# Mutating a nanobody against a DUF1573 protein

The target is a DUF1573 domain-containing protein from Flavobacteriales: MKYLFIALVALLVTSCGDDAAQAEVGDRTTMEVKRVYNAGTVVKGENIRAEFKVKNTGDKPLVIADVKPSCSCTVGDFPKEPIAPGEIGVIIANVDTDKVNGSRVDKKVTVLANTTPRTLTLKIKGTIVSK

The starting nanobody, numbered sequentially like the target, is: QVQLQESGGGLVQSGGSLRLSCAASRNISSFNRMGWYRQAPGNQRELVASITGSGSINYVDSVKGRFTISRDIAENTVYLQMNSLNPEDTAVYYCKGLQLTEEPLLVYWGKGTQVTVSS

Structure prediction before any mutation:
Amino acid sequence: MKYLFIALVALLVTSCGDDAAQAEVGDRTTMEVKRVYNAGTVVKGENIRAEFKVKNTGDKPLVIADVKPSCSCTVGDFPKEPIAPGEIGVIIANVDTDKVNGSRVDKKVTVLANTTPRTLTLKIKGTIVSK
Amino acid sequence: QVQLQESGGGLVQSGGSLRLSCAASRNISSFNRMGWYRQAPGNQRELVASITGSGSINYVDSVKGRFTISRDIAENTVYLQMNSLNPEDTAVYYCKGLQLTEEPLLVYWGKGTQVTVSS
Repeated sequence: MKYLFIALVALLVTSCGDDAAQAEVGDRTTMEVKRVYNAGTVVKGENIRAEFKVKNTGDKPLVIADVKPSCSCTVGDFPKEPIAPGEIGVIIANVDTDKVNGSRVDKKVTVLANTTPRTLTLKIKGTIVSK
Repeated sequence: QVQLQESGGGLVQSGGSLRLSCAASRNISSFNRMGWYRQAPGNQRELVASITGSGSINYVDSVKGRFTISRDIAENTVYLQMNSLNPEDTAVYYCKGLQLTEEPLLVYWGKGTQVTVSS
């Protein structure tokens, strides 16, 4: 048995796919991410593309199960494969400032992952000015 | 203890279509993400398409525009409509379900269904 691959509860030789890609039953890890993206001042109509670099700081694969945006914010991308220990994944969220009421951006993105707690809130902040 | 059972595989000529089904033994709304993976001989299992509980859908580039993932919560089934198939799509296709619970991350795999695309 070669491993980068982890413990199965179970059965013999079931190599469950990739060595670094498989999350295990009962396996939790930790992540580190700067939780606030400051967009600064943006002109109405510009897109805010917020990047959140998520580092797996534990010793088990980090699995992002879903990323749920608040209204008027969309998820552009997030890692679909497990993030190996010590590695970094990127979550992309977009804000269309034409669809923001008022001059203030204060949007939330909820990340679901195999961490404790399972949910993490990321924030996108900024100020919109008229042209 | 959820069981996933794939069906709908088979032999099809290049340019043809197949619809794969993944029936779950429990309510699929409890999965945070479900998806289809495939494994050709000699290759690692690769993601094909996924759909999350929030409705986010992802495809690997090689299938965009040809494959469509969907789900029917009432039937506890996830589908993969595969159009414009070519021989490079030949593989065993697996359904995967991912559920975050209070204690463990739970990953469920189906047993796979063979798709063979002949020229």

All structures and binding outcomes here are computed predictions, not measurements.

## 1. G53R and E103Y

In the binder's CDR2, G53 grazes target D66, while the backbone of E103 in CDR3 hydrogen-bonds to target R28. The model finds binding about as likely with G53R and E103Y, and neither is kept. R53 still only grazes D66, so its charge apparently finds no partner, and Y103 loses the bond to R28.

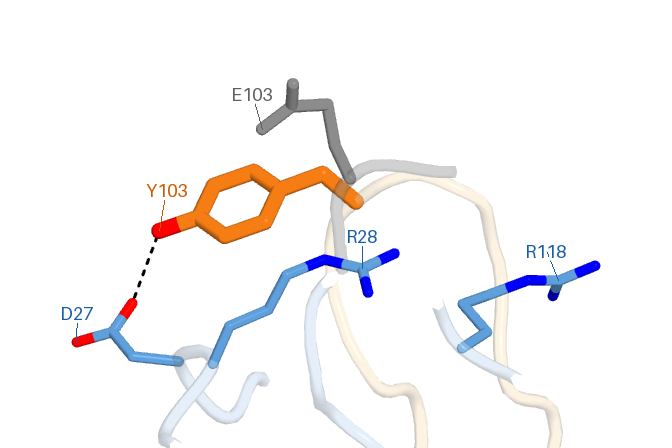
E103Y near target D27, R28 and R118, with the old side chain gray, the new one orange and target residues blue. Dashes in these pictures mark polar contacts in a single prediction; the discussion ignores those that don't recur across predictions.

## 2. S50N, S54K and T101L

Binder S50 brushes target K80, S54 hydrogen-bonds to target D66 and lies against K68, and the T101 backbone bonds to target R118. Mutating all three makes predicted binding far less likely. No reliable complex emerges. S54K is a plausible cause, since it replaces a bonding hydroxyl with a positive charge beside K68.

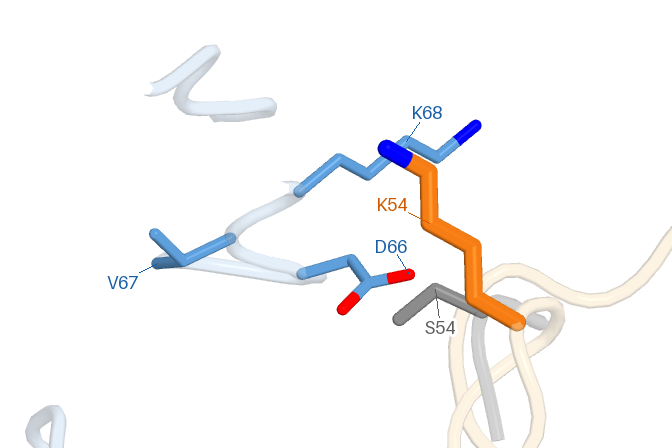
S54K near target D66, V67 and K68, with the variant laid onto the earlier design's pose.

## 3. N32R and L106Y

N32 in CDR1 rests on target A65, and L106 in CDR3 skims target V25. This design is much less likely to bind, by the model, which cannot place it with confidence. Arginine may be too large beside A65, although L106Y could contribute.

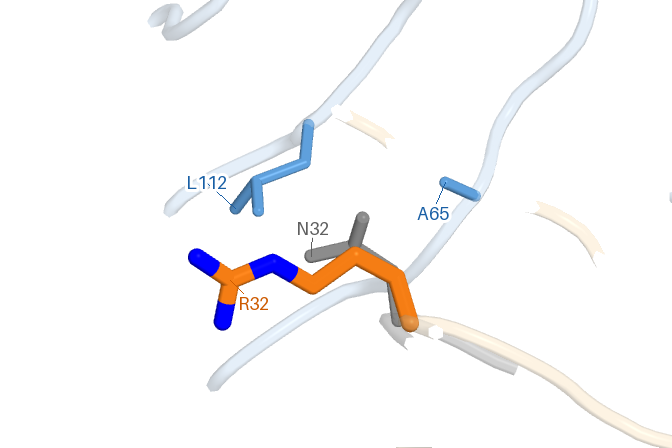
N32R beside target A65 and L112.

## 4. N58S and E102D

N58 in CDR2 lies against target K80. E102 in CDR3 forms a salt bridge with target R118 and backbone hydrogen bonds to R28 and R118. With both shortened, the model judges binding more likely, making this the best design so far.

D102 retains the salt bridge and the R28 bond, while R118 now bonds to the backbone of binder L100. S58 only brushes K80. The shorter acid may seat CDR3 better, but neither mutation is tested alone.

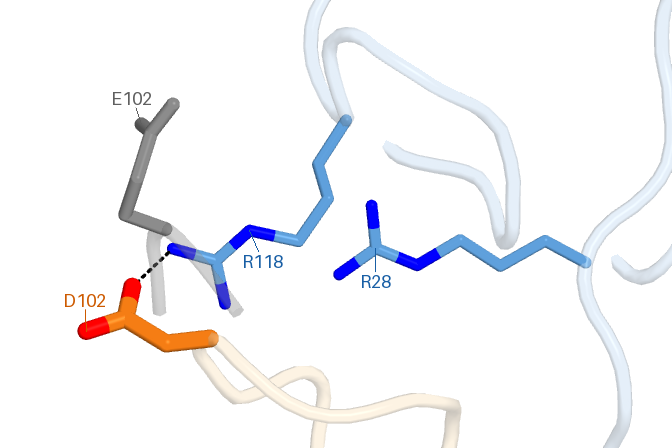
E102D with target R28 and R118.

## 5. R33W and L106I

R33 in CDR1 hydrogen-bonds to the backbone of target I64, A65 and K80, whereas L106 only skims target E24 and V25. The modelled chance of binding falls sharply, and no dependable pose is found. R33W is the likelier cause, because a rigid indole cannot reproduce arginine's spread of hydrogen-bond donors.

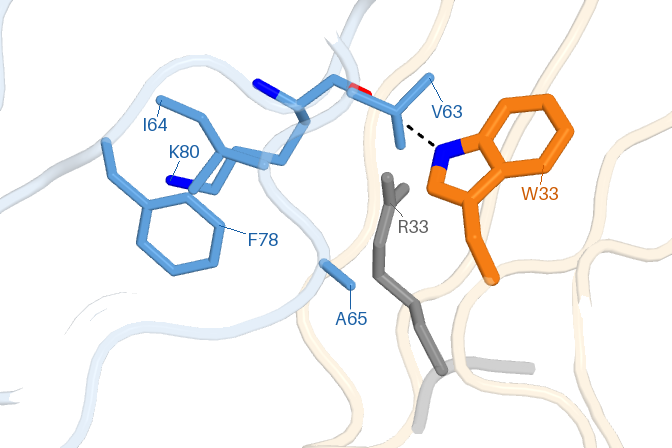
R33W among target V63, I64, A65, F78 and K80.

## 6. R33Q and D102V

These mutations replace binder R33, which bonds to the target backbone, and D102, which pairs with target R118. Binding becomes less likely in the model. Q33 keeps only the bond to target A65, and V102 loses both the salt bridge and the R28 bond. Either loss could explain the decline.

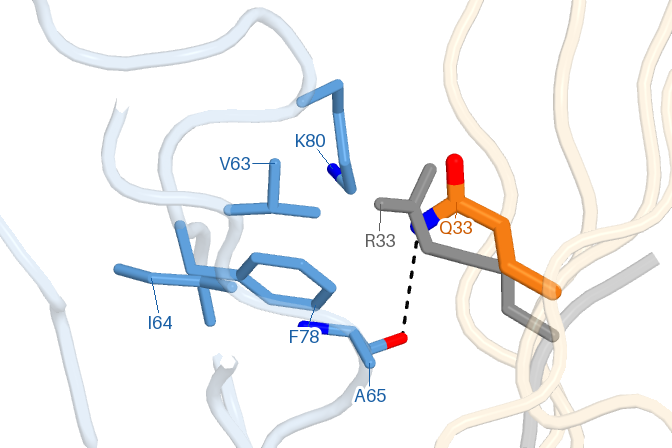
R33Q among target V63, I64, A65, F78 and K80.

## 7. S58Y and V107L

Binder S58 brushes target K80, and V107 in CDR3 shares a backbone hydrogen bond with target E24. The predicted likelihood of binding is essentially unchanged, so neither mutation is retained. Y58 settles against K80, and L107 against E24 with its bond intact. Extra packing here seems to add little.

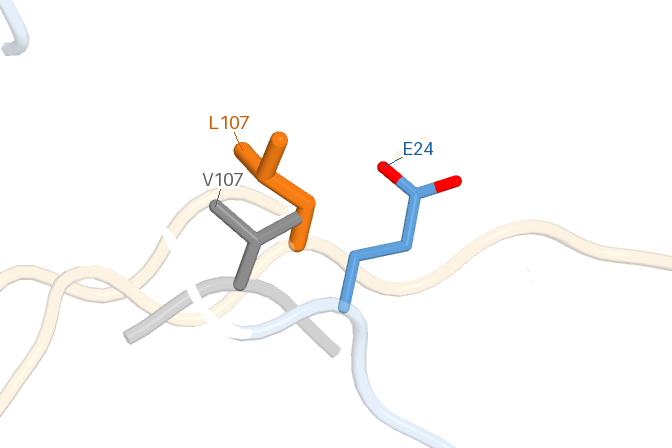
V107L beside target E24.

## 8. N32Y and Y108R

Binder N32 contacts target A65, and Y108 in CDR3 rests on target A23. The model rates this design far less likely to bind and gives no trustworthy pose. As in design 3, a large residue at 32 may crowd A65, though the loss of Y108's ring could also matter.

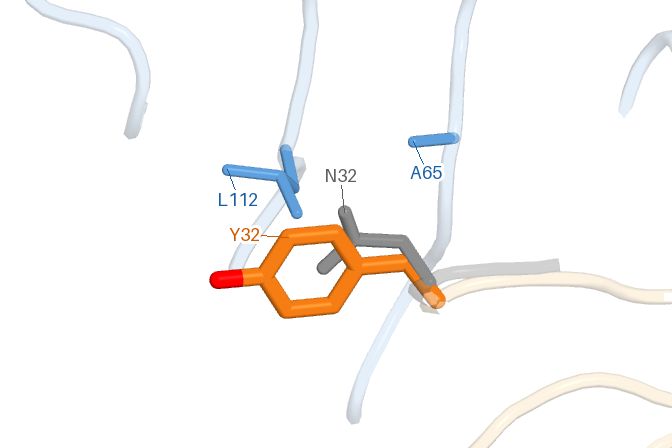
N32Y beside target A65 and L112.

## 9. G53K, L98K and L100S

Binder G53 grazes target D66. In CDR3, L98 touches target A65, while L100 covers A65, L112, A113 and N114. Predicted binding becomes much less likely, with no reliable placement. Since position 53 tolerates arginine, the probable cause is swapping leucines for charged and polar residues over a largely nonpolar patch.

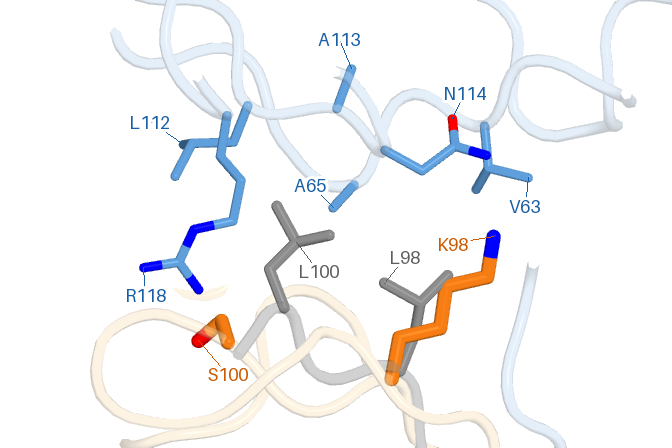
L100S and L98K near target V63, A65, L112, A113, N114 and R118, with the variant laid onto the earlier design's pose.

## 10. S54T and D102E

Binder S54 bonds to target D66 through its side chain and backbone, and D102 pairs with target R118. By the model, these conservative mutations leave the design less likely to bind.

T54 lies against target K68, and both it and binder T52 lose their bonds to D66, perhaps because the added methyl displaces the loop. E102 forms no salt bridge here, although it does in the starting design.

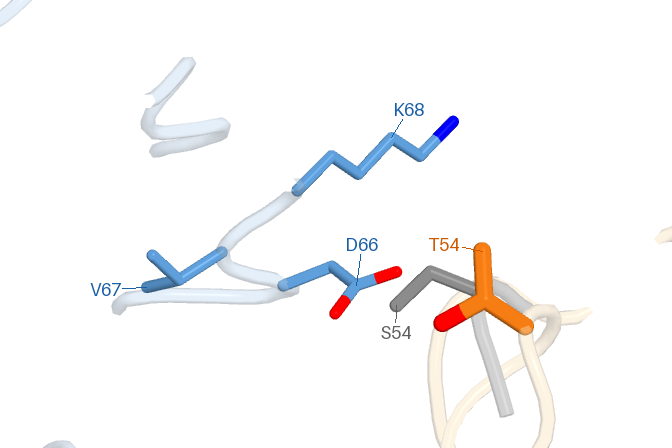
S54T near target D66, V67 and K68.

## 11. G53L and L106H

Binder G53 makes only glancing contact with target D66, as L106 does with target E24 and V25. The model sees little difference in the chance of binding, and the best design so far stands. L53 and H106 remain just as peripheral, which probably explains the tolerance.

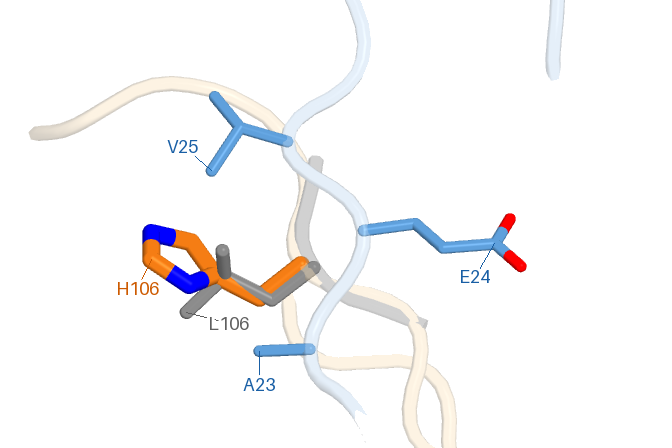
L106H near target A23, E24 and V25.

## 12. S58Y, E103Y and V107H

Binder S58 and E103 lightly touch target K80 and R28, respectively, and the V107 backbone bonds to target E24. Together the mutations make modelled binding less likely.

H107 keeps that bond and Y58 rests on K80, but binder N32 and R33 lose contacts with target A65. S58Y and E103Y each appear in earlier neutral designs, which casts suspicion on V107H or the combination. The local contacts do not explain the shift in CDR1.

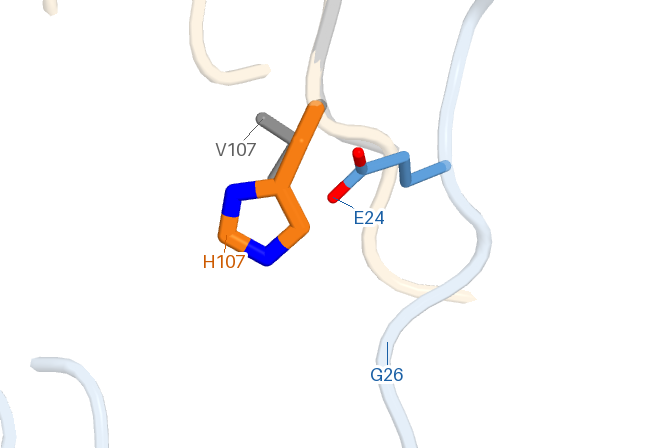
V107H near target E24 and G26, with the old binder laid onto the new pose.

## 13. S54T and L100Y

Binder S54 bonds to target D66, while L100 covers the patch around target L112 and bonds through its backbone to R118. This design is far less likely to bind, according to the model.

Y100 still covers the patch and gains hydrogen bonds to target R28 and A113, but loses the R118 bond. As in design 10, binder positions 52 and 54 no longer bond to D66. That recurrence implicates S54T, and tyrosine's bulk may deepen the loss.

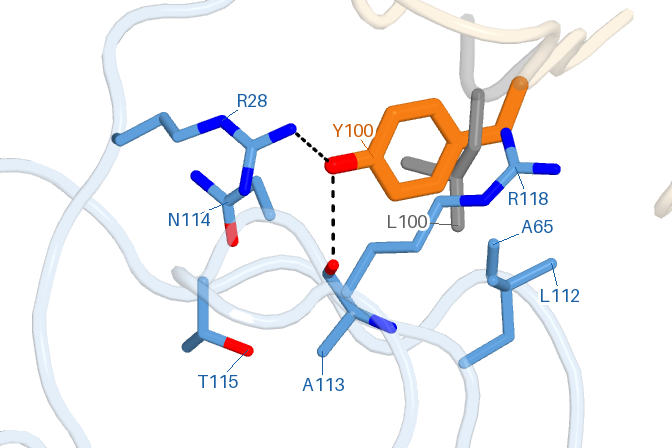
L100Y among target R28, A65, L112, A113, N114, T115 and R118.

## 14. G53L, L100I and P104A

Binder G53 grazes target D66, L100 sits on the L112 patch, and P104 in CDR3 rests on target V25. The predicted chance of binding rises, and all three mutations join the best design so far.

I100 preserves leucine's contacts and also lies against target R118, binder N32 shifts from target A65 to L112, and A104 only skims V25 and G26. Since G53L appears neutral in design 11, the gain may come from isoleucine's fit or from a loop freed of proline.

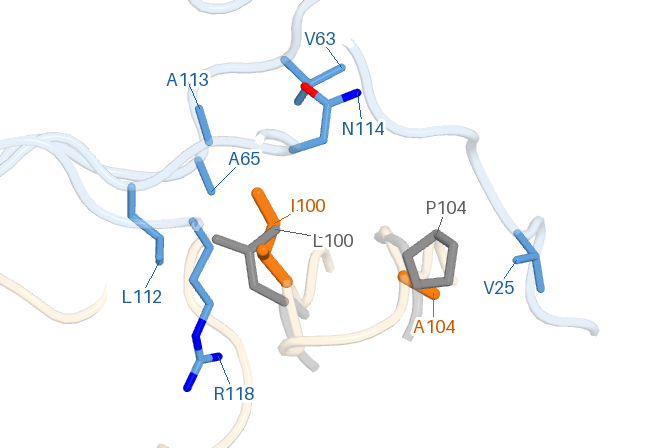
L100I and P104A near target V25, V63, A65, L112, A113, N114 and R118.

## 15. T52S and S56N

In CDR2, T52 hydrogen-bonds to target D66 and contacts F78, which binder S56 only brushes. The model considers this design more likely to bind, and both mutations are carried forward.

S52 keeps the D66 bond. N56 lies against F78 and hydrogen-bonds to target K80 and the V75 backbone, while binder S54 gains a bond to the target V67 backbone. Asparagine's amide can both donate and accept hydrogen bonds, and the smaller serine may give it room.

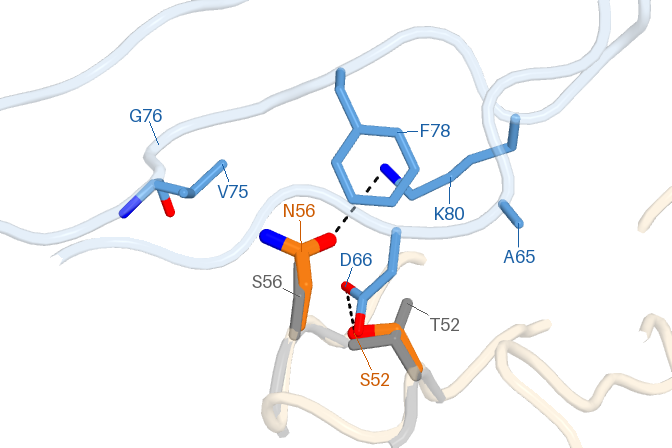
T52S and S56N near target A65, D66, V75, G76, F78 and K80.

## 16. S52N and L105N

Binder S52 bonds to target D66. L105 in CDR3 pairs its backbone with target G26 and lies against V63 and N114. Binding is much less likely in the model, which finds no convincing pose. Asparagine may be too long at 52, too polar beside V63 at 105, or both.

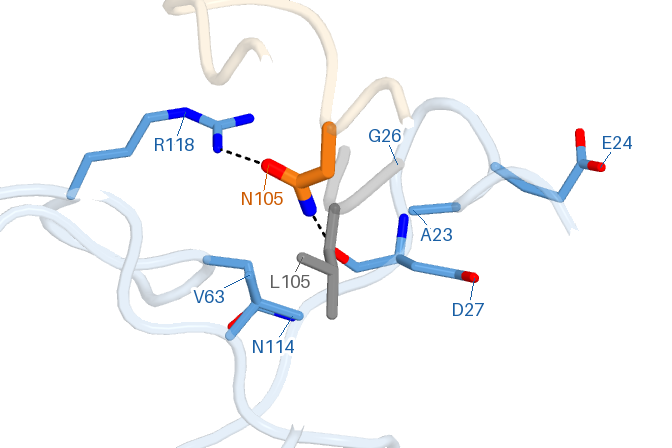
L105N near target A23, E24, G26, D27, V63, N114 and R118.

## What the predictions favor

Design 15 is the best overall, carrying T52S, G53L, S56N, N58S, L100I, E102D and P104A. Its modelled interface is confident, and it is predicted to be far more likely to bind than the starting nanobody.

Its sequence is: QVQLQESGGGLVQSGGSLRLSCAASRNISSFNRMGWYRQAPGNQRELVASISLSGNISYVDSVKGRFTISRDIAENTVYLQMNSLNPEDTAVYYCKGLQITDEALLVYWGKGTQVTVSS

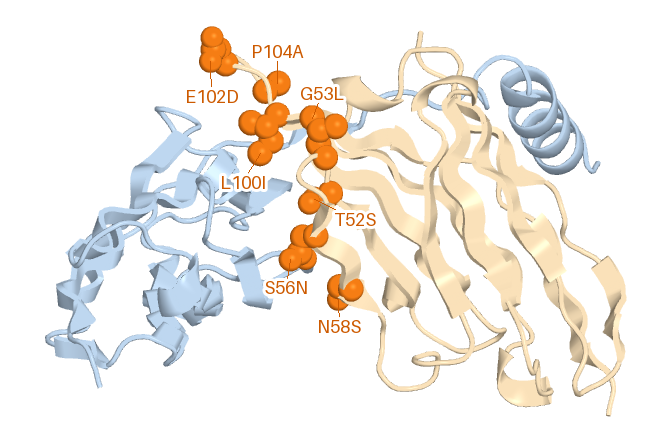
The final complex, with the target pale blue, the binder pale orange and side chains that differ from the start as orange spheres.

The predictions favor aliphatic side chains at binder positions 98, 100 and 105, covering the target surface around V63, A65 and L112 to N114. Beside them, R33 bonds to the target backbone and a short acid at 102 pairs with target R118. CDR2 does best with small hydroxyls at 52 and 54 for target D66, and an amide at 56 reaching target V75 and K80. The backbones of binder 105 and 107 pair with target G26 and E24, while position 53 accepts varied side chains.

The predictions argue against bulk at binder 32, replacing R33 or S54, removing the acid at 102, and placing polar or aromatic residues in the aliphatic cluster. Because every design combines mutations, these preferences remain inferences about individual positions.